Researcher: A phenylalanine sits among the strands of this site on pilus assembly protein PilZ from Desulfuromonas sp.

The target sequence is: MGHDKRKDARYRKRLTLKFGTGDDVSRVGFTEDISETGIFIRSTAPVAPNTILTVEITTLKEEKILLRGRIMWAKKVPQNMMHRIKGGMGLLITEFIENEEIYRLLCEYRRNL

The starting minibinder, of 74 residues, is: HLSKEEFKEKIEELIKEAGVEPEDYTKGIIENIIIYAEFVVEYSNGNMSEEELEEEKKEFVEHMKEIIEVRRAQ

In silico complex, binder last:
């Protein structure tokens, strides 16, 4: 029987990522909230909505996922749900360029914690 | 507002708490230090409380320890 009910912290395992416009992925950020269709990117300098970003996610095993998405919003996260994230952007994934299968496994892994 | 020395102290504290050794300065560790430094800038500018920065530091430390552990196990 699982006596450890701290699923929220484990569910929100951090993934480091880089992002930028076009093929330039020089800006560093991270996420703790991914889904099959979207990513919440934590960053100190939000990007304007409707900007198309290329995102490179690096797993703990140094696998690289490459995808593109559109910024849908930049705002504060409601405190009752994600109160320790002060700034960031919601990205809608529009295409996978490399290693979509690894991204899907990460999403399944998060759900099963 | 933090002085340059106070900024350096914040970064050194992160590195020490995460247990980073000279051989651990991989791309992933360096990237996390860069992101944390951006958070320290937000703190210095009054955009983040000391409590909020300390909470974020714990998350950075936990993640950096995981990166180090995975690399060392390879």
């Amino acid at each position: 029987m699982g006596h450890d009910k701290r699923k929220d912290a484990r569910y929100r395992k951090r993934l480091t990522l880089k992002f930028g416009t076009g093929d330039d992925v020089s800006r560093v950020g991270f996420t703790e909230d991914i889904s099959e269709t979207g990513i919440f990117i934590r960053s100190t300098a939000p990007v304007a909505p409707n900007t198309i970003l290329t995102v490179e996610i690096t797993t703990l095993k140094e696998e690289k996922i490459l995808l593109r998405g559109r910024i849908m919003w930049a705002k504060k996260v409601p405190q009752n749900m994600m109160h320790r994230i002060k700034g960031g952007m919601g990205l809608l994934i529009t295409e996978f360029i490399e290693n979509e299968e690894i991204y899907r496994l990460l999403c399944e892994y998060r759900r099963n914690l | 507002h933090l002085s340059k020395e106070e900024f350096k102290e914040k970064i050194e504290e992160l590195i020490k708490e995460a247990g980073v050794e000279p051989e651990d300065y991989t791309k992933g560790i360096i990237e996390n230090i860069i992101i944390y430094a951006e958070f320290v800038v937000e703190y210095s500018n009054g955009n983040m409380s000391e409590e909020e920065l300390e909470e974020e530091k714990k998350e950075f430390v936990e993640h950096m320890k995981e990166i180090i552990e995975v690399r060392r196990a390879q």

Modeller: All structures and effects on binding here come from prediction, not laboratory measurement. Each variant carries swaps in the binder and is compared with the template, the best design so far.

Researcher: How would you describe the impact of I35L on binding?

Modeller: Strongly negative, most likely. Ile35, on helix 2, rests against the target's Val28, Gly29 and Phe30. With leucine, no reliable complex is predicted, suggesting that shape matters as well as hydrophobicity.

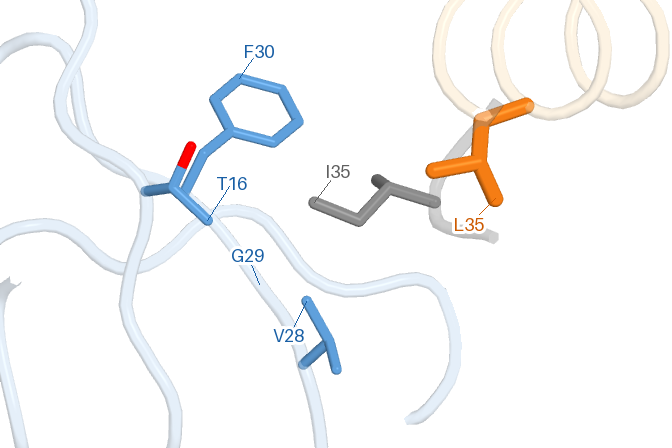
I35L on the earlier pose, with the old side chain gray, the new one orange, and target Thr16, Val28, Gly29 and Phe30 blue. In every panel, a dashed line is a polar contact in that particular model; a bond that most other predictions lack is treated as absent in the text.

Researcher: Would adopting E52T improve our hit?

Modeller: No, a large predicted setback. Glu52, on helix 3, has no lasting target contact, yet threonine leaves the docking uncertain. The contacts don't explain it.

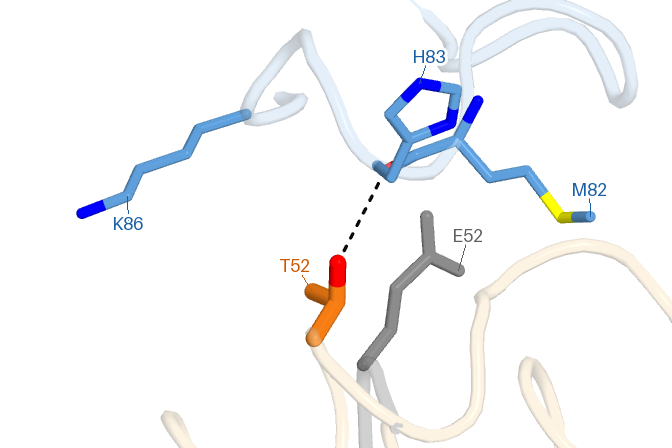
E52T with target Met82, His83 and Lys86.

Researcher: Do I11L and E31L together compromise recognition?

Modeller: No, predicted recognition improves, and this becomes the template. Position 11, on helix 1, stays off the interface. On helix 2, Leu31 gives up glutamate's salt bridge to target Lys18 but still lies against Thr16, Lys18 and Val28, whose nonpolar parts may suit it. Binder Thr26 and Lys27 gain hydrogen bonds to target Glu62, while binder Asn32 loses its bond to Thr16. Neither swap can be credited alone.

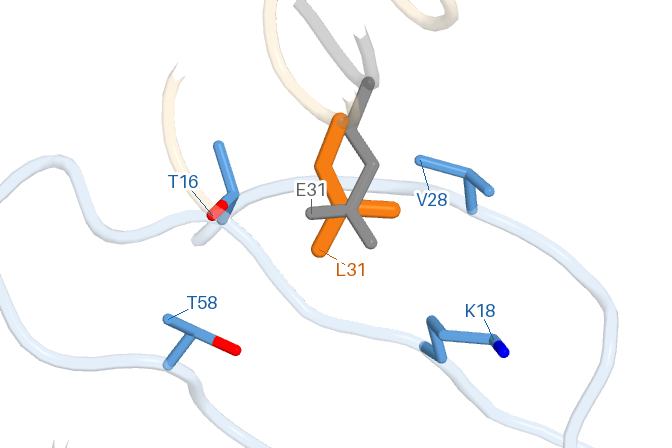
E31L with target Thr16, Lys18, Val28 and Thr58.

Researcher: Is F39H an upgrade?

Modeller: No, a steep predicted downgrade. Phe39, on helix 2, meets target Phe30 and Thr44 in the starting design, and histidine yields no convincing pose. Its smaller, polar ring is probably a poor partner for Phe30.

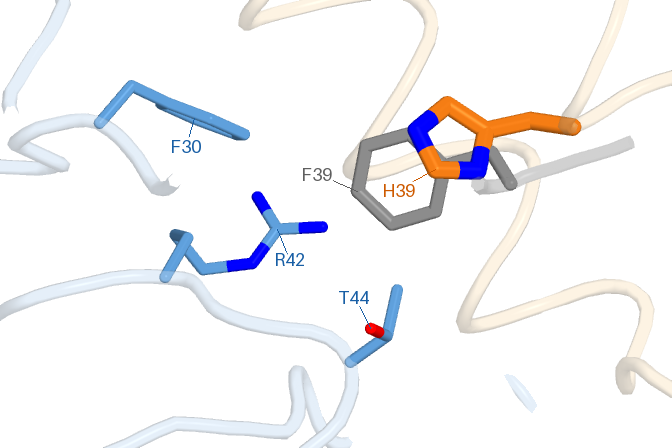
F39H on the earlier pose, with target Phe30, Arg42 and Thr44.

Researcher: What is the impact of N47K?

Modeller: Positive, by the prediction, so it joins the template. Asn47, in a loop, grazes target Val77 and Gln79, whereas lysine has no steady partner. Binder His63 trades target Arg14 for Arg12, which binder Glu66 also reaches, so the benefit may be indirect.

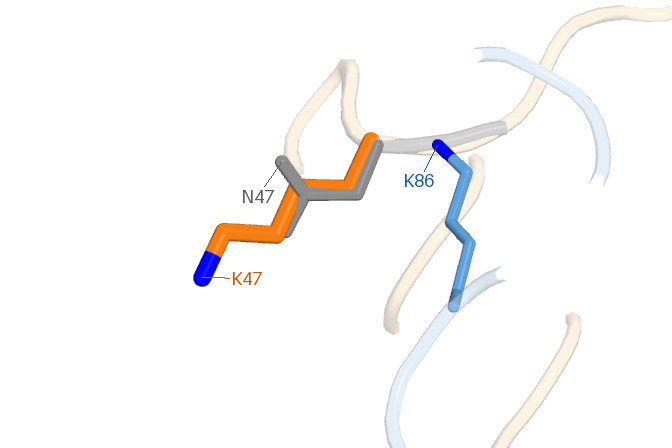
N47K, the old binder overlaid on the new pose, with target Lys86.

Researcher: Would the K27S variant improve on the template?

Modeller: No, a major setback is predicted. Lys27, on helix 2, forms a salt bridge with target Glu56 and a backbone hydrogen bond to target Glu62. Serine is short and uncharged, which may be why the binder can no longer be placed reliably.

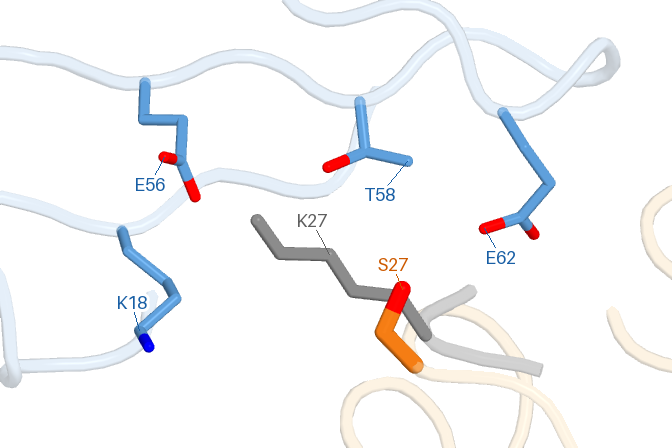
K27S on the earlier pose, with target Lys18, Glu56, Thr58 and Glu62.

Researcher: Does G28L with E59Y compromise recognition?

Modeller: Yes, severely in the model, leaving no dependable pose. The backbone of Gly28, on helix 2, bonds to target Glu62. Glu59, on helix 3, pairs with target Arg12 and touches Arg14. Added bulk or lost charge could be responsible, but the swaps aren't separated.

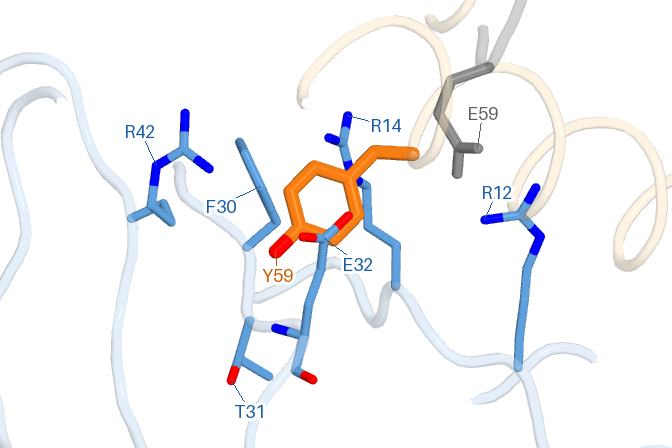
E59Y on the earlier pose, with target Arg12, Arg14, Phe30, Glu32 and Arg42.

Researcher: Is L31N with E52D an upgrade?

Modeller: No, a large computed downgrade. Asn31 keeps leucine's contacts with target Thr16 and Val28 but loses Lys18, while position 52 only brushes target His83 and Arg84 either way. Binder Glu59 and His63 also let go of target Arg12. Either swap could be the cause.

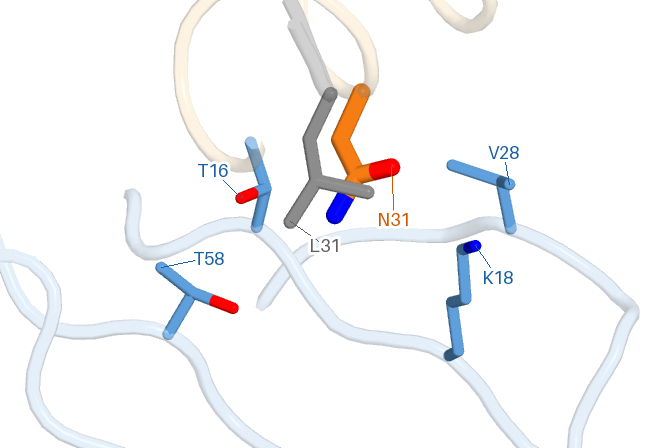
L31N with target Thr16, Lys18, Val28 and Thr58.

Researcher: How does I35L affect binding on the present template?

Modeller: Very negatively, the model suggests. Ile35 sits against target Thr16, Val28 and Phe30, but the pose shifts and Leu35 meets target Trp73 instead. Binder Leu31 leaves Thr16 and Val28 too. Isoleucine's branching near the backbone seems to help seat the helix.

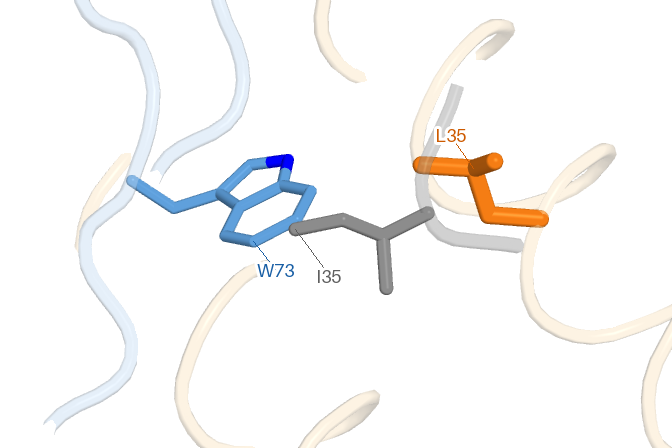
I35L, the old binder overlaid on the new pose, with target Trp73.

Researcher: Would I35T give us a better hit?

Modeller: No, a heavy predicted setback, with no trustworthy pose. Threonine keeps that branching but is smaller and polar, so it presumably covers the target's Val28 and Phe30 poorly.

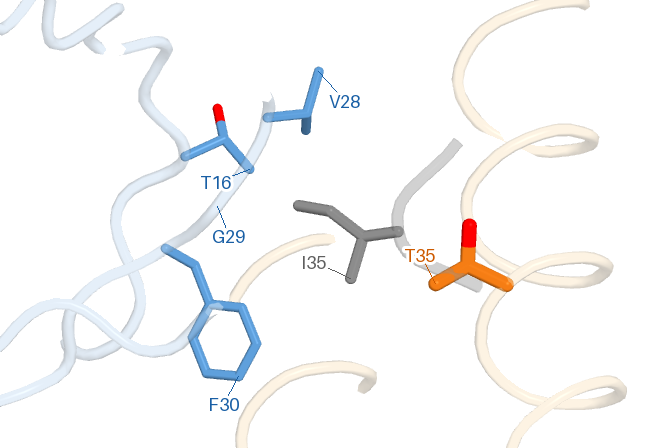
I35T on the earlier pose, with target Thr16, Val28, Gly29 and Phe30.

Researcher: Does I35N compromise recognition?

Modeller: Yes, predicted recognition suffers badly, and the docking becomes uncertain. An amide replacing isoleucine on that largely nonpolar patch would likely shed water without finding compensating hydrogen bonds.

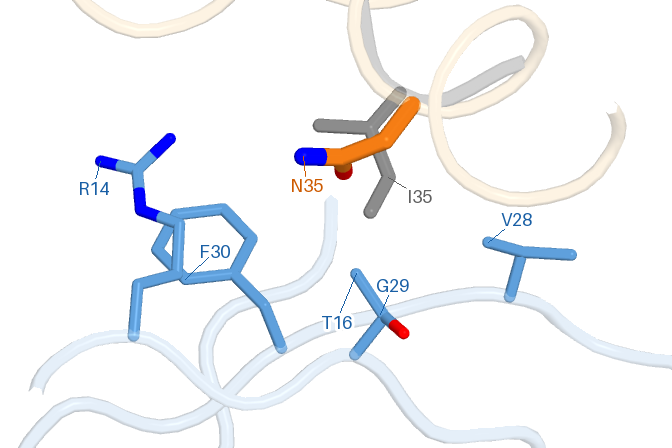
I35N on the earlier pose, with target Arg14, Thr16, Val28, Gly29 and Phe30.

Researcher: Is V70Y an upgrade?

Modeller: No, a sharp downgrade in the model. Val70, on helix 3, nestles against target Ala9, Leu60 and Lys61. Tyrosine keeps Lys61 and reaches target Arg10 but loses the others, and binder Ile67 replaces Glu66 against Leu60. The ring may be too large here.

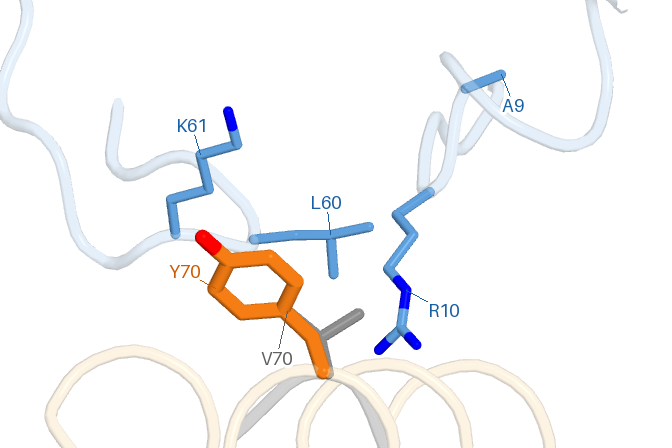
V70Y with target Ala9, Arg10, Leu60 and Lys61.

Researcher: How would you describe the impact of F39G?

Modeller: Strongly negative, as predicted by the model. Glycine removes the ring that meets target Phe30, and no credible complex emerges. Its flexibility may also weaken helix 2.

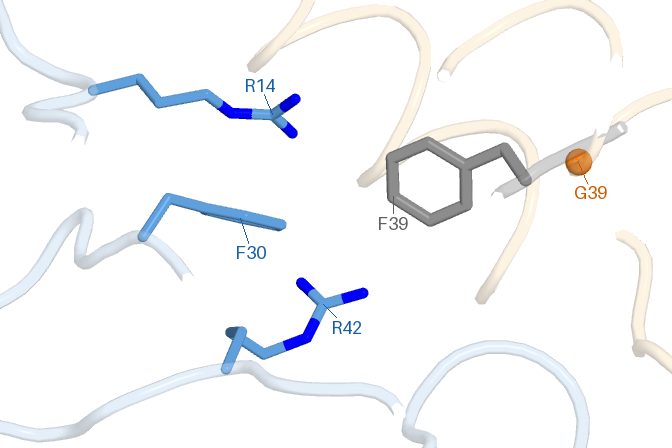
F39G on the earlier pose, with target Arg14, Phe30 and Arg42.

Researcher: Would moving to E38S improve our hit?

Modeller: Yes, a predicted improvement, and it becomes the template. Ser38, on helix 2, keeps glutamate's hydrogen bond to target Thr44 and also fits against it. Binder Ile35, Phe60 and His63 regain target Gly29, Phe30 and Arg14 respectively, though Leu31 loses target Val28 and His63 loses target Arg12. The shorter side chain may allow closer seating.

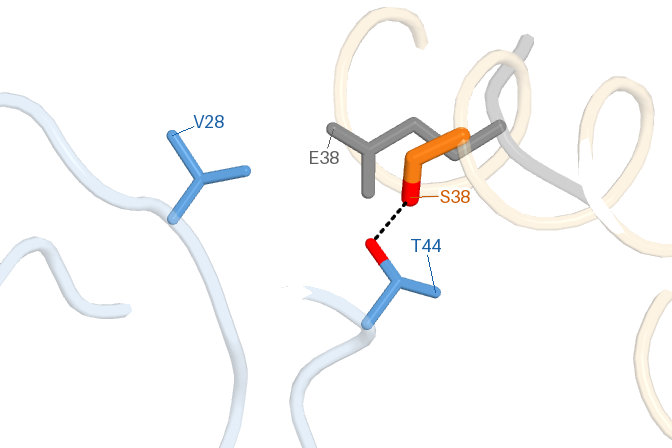
E38S with target Val28 and Thr44.

Researcher: Does F60Q compromise recognition?

Modeller: Yes, modelled recognition is far poorer. Phe60, on helix 3, leans on target Phe30, and glutamine gives no reliable placement. Losing that aromatic contact, or packing between the binder's helices, could explain it.

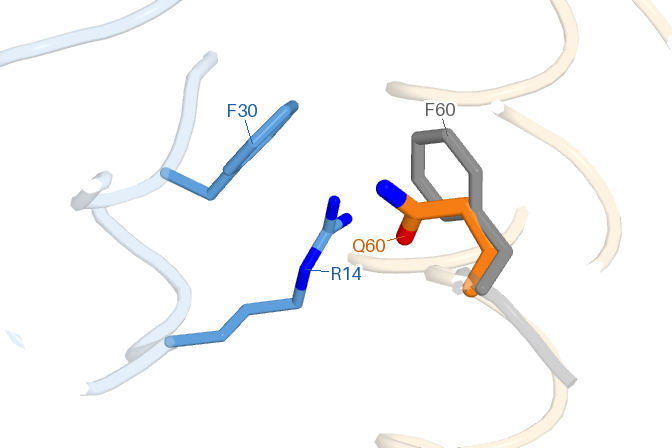
F60Q on the earlier pose, with target Arg14 and Phe30.

Researcher: Is E59K an upgrade?

Modeller: No, a large downgrade is expected. Glu59 now only skims target Arg14, yet lysine leaves the pose unresolved. Repulsion from the target's nearby arginines is a plausible reason.

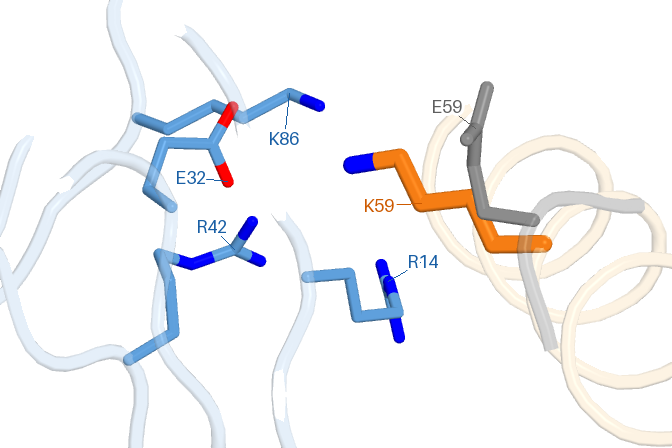
E59K on the earlier pose, with target Arg14, Glu32, Arg42 and Lys86.

Researcher: What impact do F39K and E55A have together?

Modeller: A very negative one, most likely, with no convincing complex predicted. The variant removes both Phe39's ring against target Phe30 and Thr44, and the salt bridge from Glu55, on helix 3, to target Arg84. Earlier swaps make position 39 a suspect, but E55A's share is unknown.

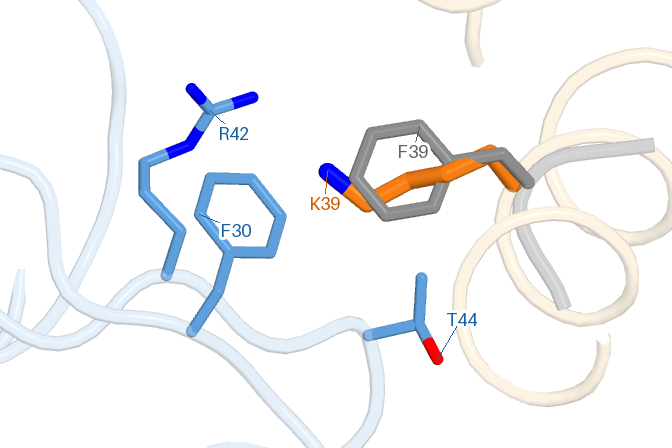
F39K on the earlier pose, with target Phe30, Arg42 and Thr44.

Researcher: Would the E52Q variant improve our hit?

Modeller: No, it's a predicted lateral change, so the template stays. Glu52 grazes target Gln79, whereas glutamine rests on target Met82. The backbone of binder Gly46 gains a hydrogen bond to Gln79, while binder Glu56 loses its salt bridge to target Arg14. These may cancel out.

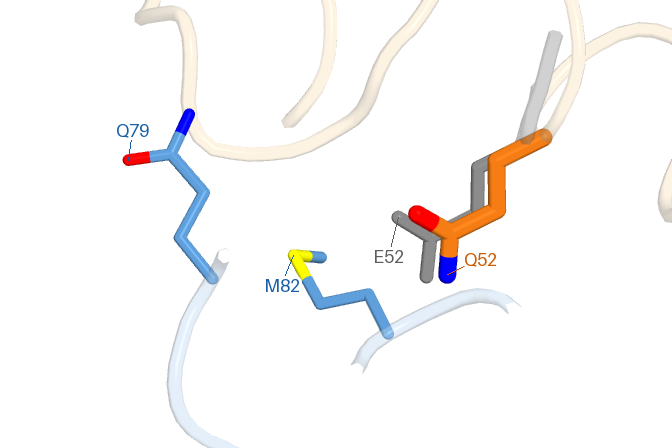
E52Q with target Gln79 and Met82.

Researcher: Which design is best overall?

Modeller: The one carrying I11L, E31L, E38S and N47K. It is predicted to be far better than the start, with a confidently modelled interface.

Its sequence is: HLSKEEFKEKLEELIKEAGVEPEDYTKGIILNIIIYASFVVEYSNGKMSEEELEEEKKEFVEHMKEIIEVRRAQ

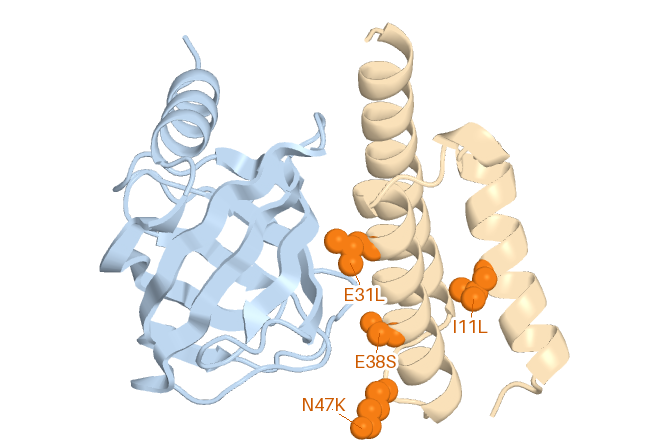
The whole final complex, target pale blue and binder pale orange, with side chains that differ from the start as orange spheres.

Researcher: What does this target want from a binder?

Modeller: The predictions favor a nonpolar centre around target Phe30, supplied by isoleucine at binder position 35 and phenylalanines at 39 and 60. Beside it, they favor a small hydrogen-bonding residue at 38 for target Thr44, and compact valine at 70 for target Leu60 and Lys61. Leucine at 31 appears to suit target Thr16 and Lys18, though its gain comes paired with I11L. Lysine at 47 helps without a steady contact.

Around the rim, they favor complementary charges: binder Lys27 for target Glu56, binder Glu55 for target Arg84, and binder Glu56 for target Arg14 and Arg42. Binder positions 26 to 28 add hydrogen bonds to target Glu62.

They argue against polar or shrunken side chains in the centre, even leucine at 35, and against serine at 27, lysine at 59 or tyrosine at 70. Position 52 accepts glutamine but not threonine in the templates where each appears, so a residue with little target contact isn't necessarily free to change.